The target is the urease accessory protein UreE from Agrobacterium fabrum: MLRVTSYHPAGTPGDEPSGYVTLAHDQRHLRRKLLHLQNDEMVMLDLKEAVLFAHGDLLVVENGDLIEVRAADEKLFEIKAKDRLHLIELAWHLGNRHLAAQIEEERILILRDHVIRAMLEGLGATVRDVEEPFQPARGAYHAHGGHSHDHGQGHHHHDHG

The starting design is a helical, 63-residue minibinder: SNEANWEAVMEFLMDHPALMDRAMEIFARNPQALRQFAREYGIDEDNLPQELLELVEYYKRKQ

This is the structural model for those sequences.
């Protein structure tokens, strides 16, 4: 089985990928893993350190092939507000609940939860079902001691478990 | 546990890629060798780890 021991960050100039692997947001923090490619092909990811892969990252296969990491479409709620201050207030409520959220200039994406939907609609949000890639922010709210997040990678061990 | 035993075996195989390839090629051709391997390493042969089954299937397709 072919091995992957390095990668190029998204946007690195170079050759086009010859294949791809599609991973949900909670499947992209990896060190060592059997990866299923688009055509039932498999590669062995074997990194020295864990990596949080982004959409467009390129896995370097030992045979010289490049495999693109693609963020999977996931079942999300799209949250819109009446204005930017209202959107900030909605993000504050979600953060207080420790919810994974993708915060964009004009919308928020979260995993579907009917209780959270009811809360958001009660706060005047417009909530819609979407199926899109999910790249939530990893929380500064975990980072009471932000130094351990940057140095130890220990928060990644605890967060993924 | 079944999962803990498989995790230890998998870590060992990943540290020895040529051995992993050879072992999986044997298991792809010989299901009894796969079951005997599982028994020896404390893996339930009647409830094989999904990752192990996927590996064996991969090497079956490559033959």
């Amino acid at each position: 089985m072919l091995r992957v021991t390095s990668y190029h960050p998204a946007g690195t100039p170079g050759d086009e990928p010859s294949g791809y692997v599609t991973l949900a947001h909670d499947q992209r923090h990896l060190r060592r893993k059997l990866l299923h490619l688009q055509n039932d092909e498999m590669v062995m990811l074997d990194l020295k350190e864990a990596v949080l892969f982004a959409h467009g990252d390129l896995l370097v296969v030992e045979n010289g092939d490049l495999i693109e990491v693609r963020a999977a479409d996931e079942k999300l709620f799209e949250i819109k507000a009446k204005d930017r201050l209202h959107l900030i207030e909605l993000a504050w409520h979600l953060g207080n609940r420790h919810l994974a959220a993708q915060i964009e200039e004009e919308r928020i994406l979260i995993l579907r939860d009917h209780v959270i939907r009811a809360m958001l609609e009660g706060l005047g949000a417009t909530v819609r079902d979407v199926e899109e890639p999910f790249q939530p922010a990893r929380g500064a709210y975990h980072a009471h001691g932000g130094h351990s997040h940057d140095h130890g990678q220990g928060h990644h061990h605890h967060d993924h478990g | 546990s079944n999962e803990a035993n498989w995790e230890a075996v998998m870590e060992f195989l990943m540290d020895h890629p040529a051995l992993m390839d050879r072992a999986m090629e044997i298991f792809a051709r010989n299901p009894q060798a796969l079951r005997q391997f599982a028994r020896e390493y404390g893996i339930d042969e009647d409830n094989l780890p999904q990752e192990l089954l996927e590996l064996v299937e991969y090497y079956k397709r490559k033959q």

The site comprises UreE strand residues R32, K33, L34, H36, D40, E41, M42 and M44 to D46, plus loop residues M1 and R3. It mixes hydrophobic and charged side chains, and binder helices 1, 2 and 4 face it. All structures and binding effects described here come from computation, not experiment.

Each mutant is built on and compared with the working design, the best so far. Target residues are marked UreE; all others are the binder's.

## Mutant 1

What does E11D+E25D+I26R+I43L do? E11 in helix 1 grazes UreE R32, while E25 and I26 (helix 2) and I43 (a loop) have no stable target contact.

Result: Predicted binding is about the same, so the starting design stays. D11 forms a salt bridge with UreE R32, but losses elsewhere, including the bridge from K62 to UreE E41, may offset it.

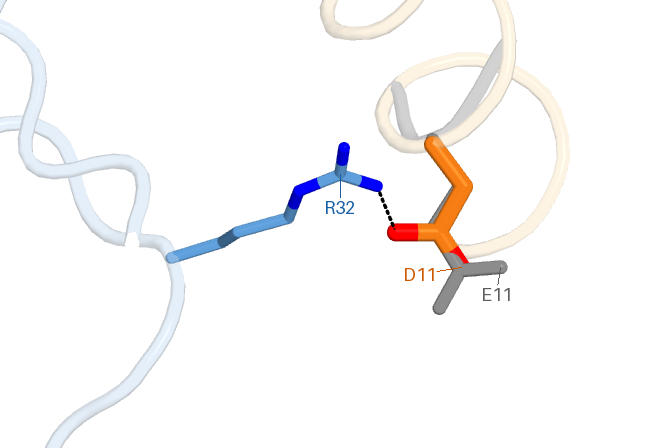
E11D beside UreE R32, with the old side chain gray, the new one orange and the target blue. Each close-up shows one of several predicted models, with close polar atoms joined by dashes; the text follows the consensus of the predictions, so the two can differ.

## Mutant 2

M14 in helix 1 rests against UreE R32 and M44. In helix 2, A18 lacks a steady partner, M20 touches UreE M44, and D21 bonds to UreE M1 and R3. How does M14R+A18E+M20Y+D21E fare?

Result: It is predicted to impair binding severely and is discarded. No reliable pose emerges. Arginine may be repelled by UreE R32, but any of the substitutions could contribute.

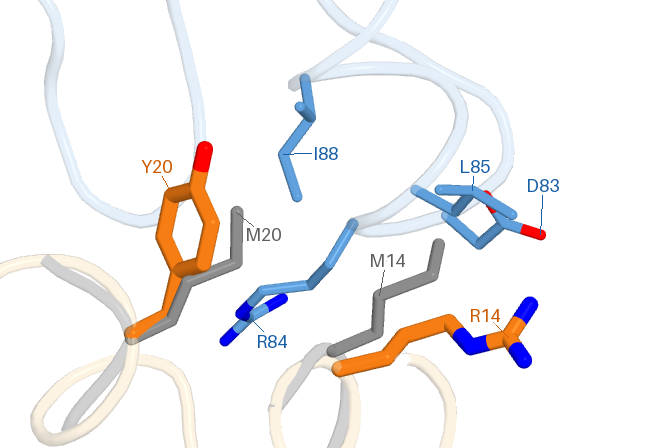
M14R and M20Y, with UreE D83, R84, L85 and I88.

## Mutant 3

What about just E11D+I43L, changing the light contact with UreE R32 and the noncontacting loop residue?

Result: Predicted binding hardly changes, and the pair is not kept. D11 bridges to UreE R31 and R32, perhaps balanced by lost contacts at M20, D21 and R61.

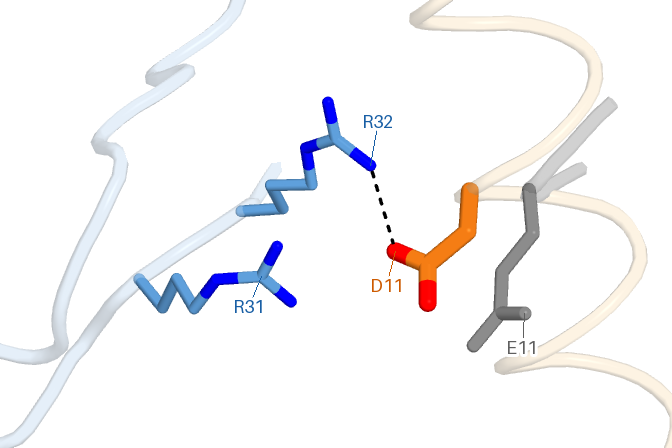
E11D with UreE R31 and R32.

## Mutant 4

What happens with E11D alone, which shortens the acid brushing UreE R32?

Result: It is predicted, with some doubt, to impair binding and is dropped. D11 gains the salt bridge to UreE R32 and nothing is lost, so the contacts do not explain the outcome.

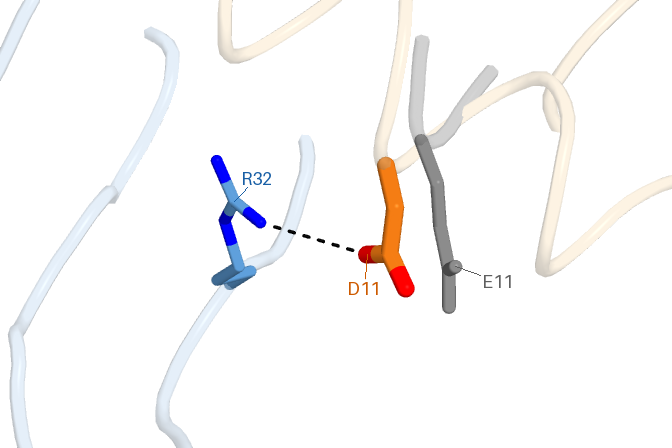
E11D with UreE R32.

## Mutant 5

E11 skims UreE R32, and D21 bonds to UreE M1 and R3. In helix 4, E51 lies against UreE L34, and Y58 against UreE M1 and M42. What follows from E11L+D21Q+E51L+Y58M?

Result: The set is predicted to impair binding greatly, so the starting design remains. The binder's placement becomes uncertain, possibly because it loses both acids near basic target residues and an aromatic packing surface.

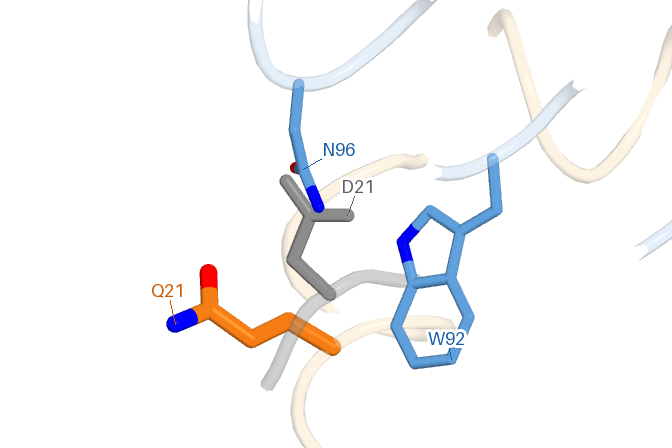
D21Q with UreE W92 and N96.

## Mutant 6

M10 in helix 1 touches UreE M44, E11 grazes UreE R32, I43 has no steady contact, and E54 in helix 4 hydrogen-bonds to UreE H36. What does M10Q+E11D+I43L+E54Q do?

Result: It is predicted to improve binding and becomes the working design. Q10 lies against UreE K33 and L34, hydrogen-bonding to the latter's backbone, while M14 and M20 also gain contact with UreE L34. D11 pairs with UreE R32, and Q54 only brushes UreE H36 and M42.

Comparison with mutant 3 points to M10Q+E54Q. Glutamine's amide can satisfy an exposed strand backbone as methionine cannot, which may anchor helix 1.

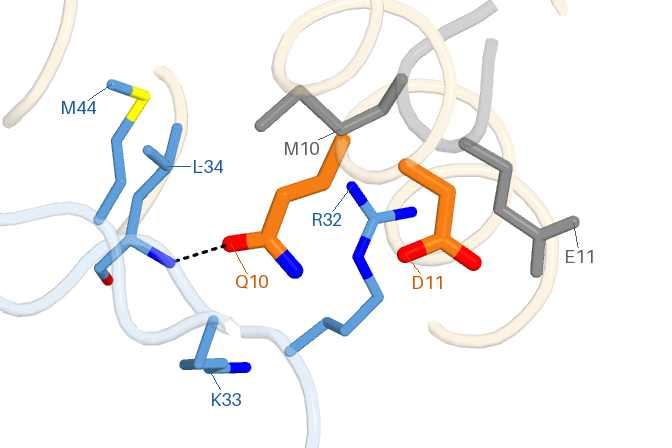
M10Q and E11D, with UreE R32, K33, L34 and M44.

## Mutant 7

Q10 now holds the backbone of UreE L34, and D15, also in helix 1, forms a salt bridge with UreE R32. How does Q10I+D15G compare?

Result: Binding is predicted to be greatly impaired, and the pair is rejected. There is no dependable pose. Neither replacement can make the old polar bond, and glycine may also loosen the helix.

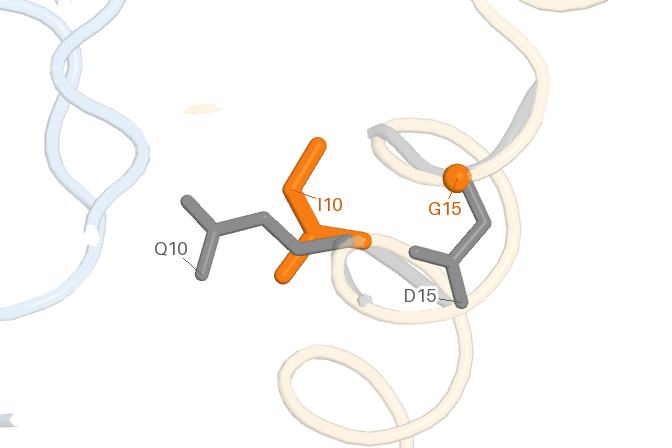
Q10I and D15G, with no target residue near enough to draw.

## Mutant 8

D11 pairs with UreE R32, while M14 contacts UreE R3, R32, K33, L34 and M44. A18 and R29 in helix 2 lack steady partners. What is the effect of D11E+M14R+A18E+R29E?

Result: This combination is predicted to impair binding sharply and is set aside. The pose is unresolved. As in mutant 2, a charge replacing the well-packed M14 is a plausible cause, although both mutants also carry A18E.

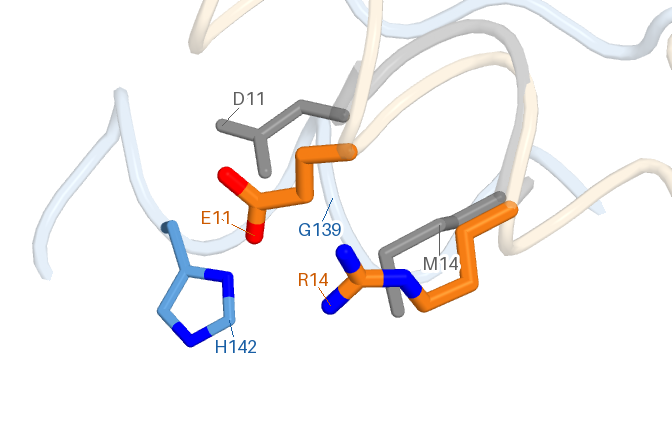
M14R and D11E, with UreE G139 and H142.

## Mutant 9

N5 in helix 1 makes no lasting target contact. Does N5R matter?

Result: It is predicted to improve binding and joins the working design. R5 has no steady partner either, so the contacts leave the gain unexplained.

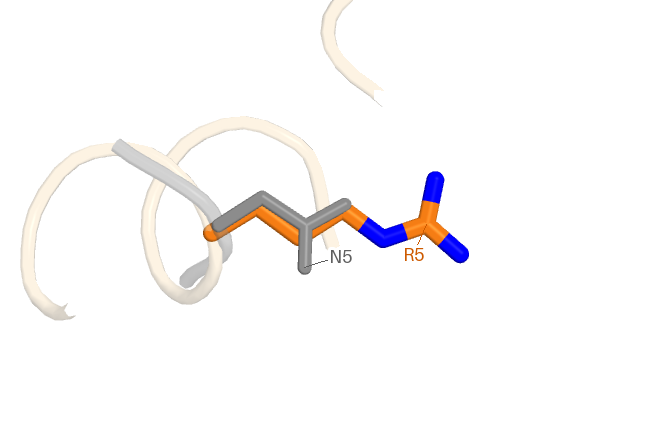
N5R, with no target residue close enough to show.

## Mutant 10

N2, at the start of helix 1, also lacks a stable contact. What does N2V do?

Result: N2V is predicted to impair binding slightly and is not retained. V2 stays free of steady contacts. Elsewhere, R61 trades a backbone bond to UreE D40 for a salt bridge, E7 meets UreE Q153, and D11 loses its bridge to UreE R32. Any effect is probably indirect.

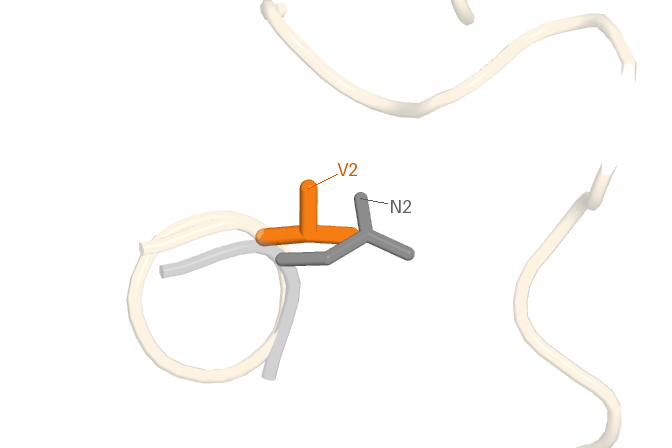
N2V, with no target residue in drawing range.

## Mutant 11

A4 in helix 1 has no steady partner, whereas M14 nestles among UreE R32, K33, L34 and M44. How does A4E+M14R fare?

Result: The pair is predicted to impair binding heavily and is discarded. Like every mutant containing M14R, it has no trustworthy pose. This suggests that the partly hydrophobic, partly basic patch disfavors arginine, though M14R is never tested alone.

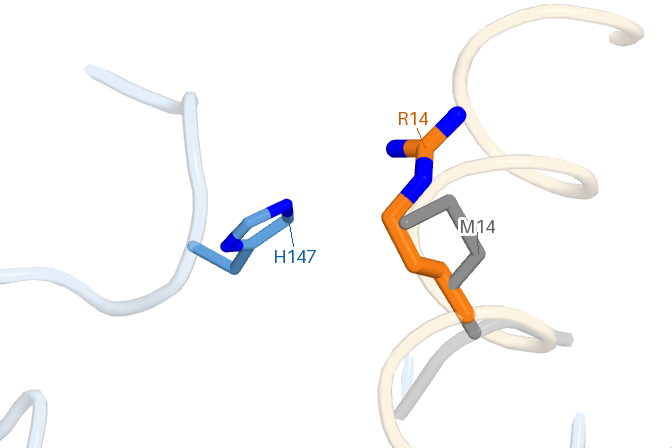
M14R with UreE H147.

## Mutant 12

Q10 engages UreE K33 and L34, and Q54 lightly touches UreE H36 and M42. What happens when Q10M+Q54E restores the original residues?

Result: Binding is predicted to be strongly impaired, so both glutamines stay. The binder shifts: M10 returns to UreE M44, E54 bonds to UreE H36, and M14 leaves UreE K33 and L34. The regained contacts apparently cannot replace the lost backbone bond and packing.

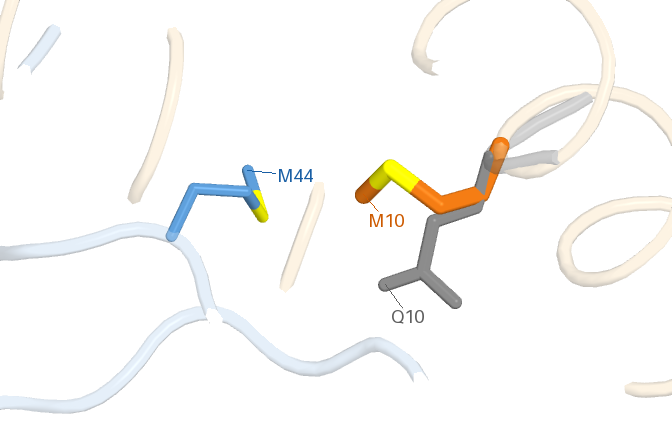
Q10M with UreE M44.

## Mutant 13

What does Q10M+D11E do, given that Q10 bonds to the backbone of UreE L34 and D11 pairs with UreE R32?

Result: It is predicted to impair binding severely and is dropped, with no credible pose. Q54 is still present, so the loss shared with mutant 12 points toward Q10, without isolating it.

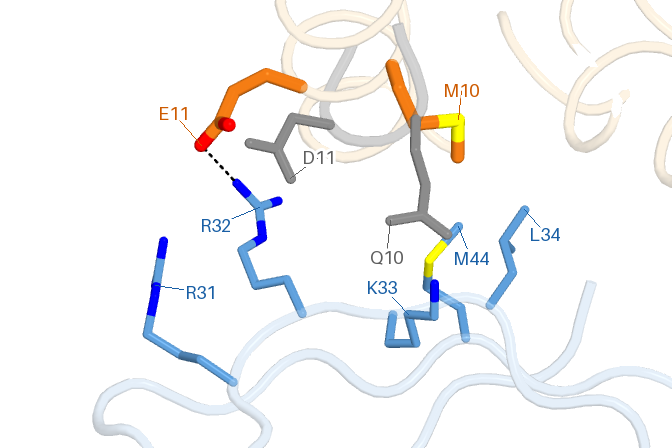
Q10M and D11E, with UreE R31, R32, K33, L34 and M44.

## Mutant 14

In the working design, E51 of helix 4 forms a salt bridge with UreE K33. What does E51D change?

Result: Predicted binding is essentially unchanged, and E51 stays. D51 makes the same bridge, suggesting that either acid can reach the flexible lysine.

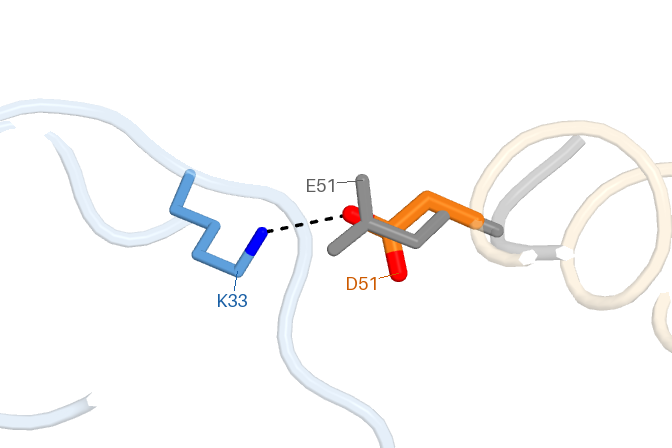
E51D with UreE K33.

## Mutant 15

Neither A4 in helix 1 nor F27 in helix 2 steadily touches the target. What comes of A4E+F27A?

Result: The pair is predicted to improve binding and is kept. Neither new residue gains a stable contact, and R61 loses its hydrogen bond to the backbone of UreE D40, so the contacts offer no explanation. The tolerance of A4E here adds to the case against M14R in mutant 11.

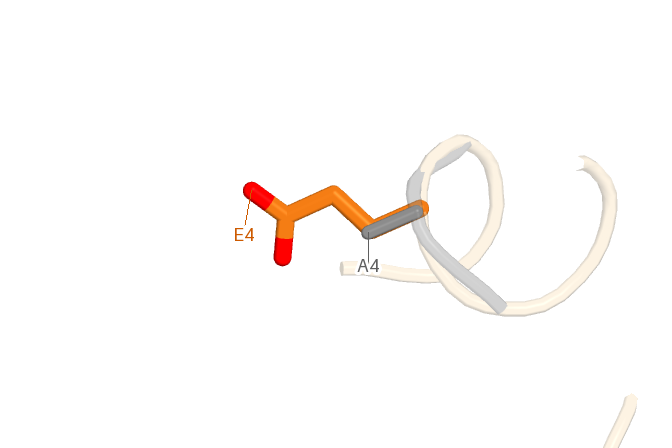
A4E, with no target residue near enough to appear.

## The final design

Mutant 15 is the best overall: SNEERWEAVQDFLMDHPALMDRAMEIAARNPQALRQFAREYGLDEDNLPQELLQLVEYYKRKQ

It carries A4E+N5R+M10Q+E11D+F27A+I43L+E54Q, which together are predicted to improve binding greatly over the start. Confidence in its modelled interface is moderate.

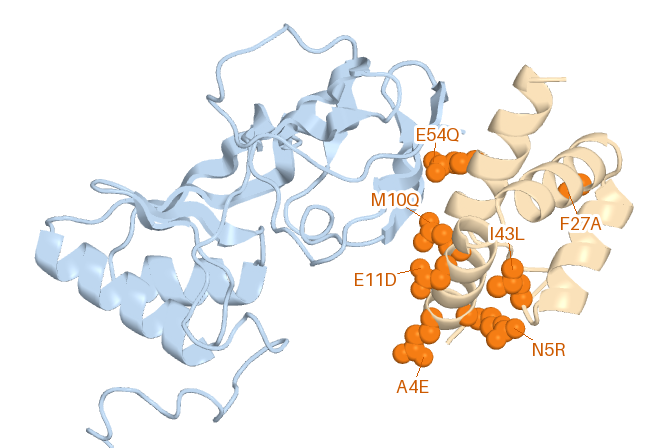
The final complex, with UreE pale blue, the binder pale orange and side chains that differ from the start as orange spheres.

## What UreE wants from a binder

The predictions favor a helix 1 with an amide at position 10 to bond to the backbone of UreE L34, methionine at 14 to lie across UreE R32, K33, L34 and M44, and acids at 11 and 15 facing UreE R32.

Hydrophobic M20, L55 and Y58 cover UreE M1, L34 and M42 between them. Either acid serves at 51 opposite UreE K33, and K62 pairs with UreE E41. Glutamine at 54 is favored in company with Q10. Away from the contacts, the predictions also favor N5R and A4E+F27A, for unclear reasons.

They disfavor combinations that put arginine at 14, replace Q10, or strip several interface acids along with Y58. An added salt bridge alone does not ensure better predicted binding.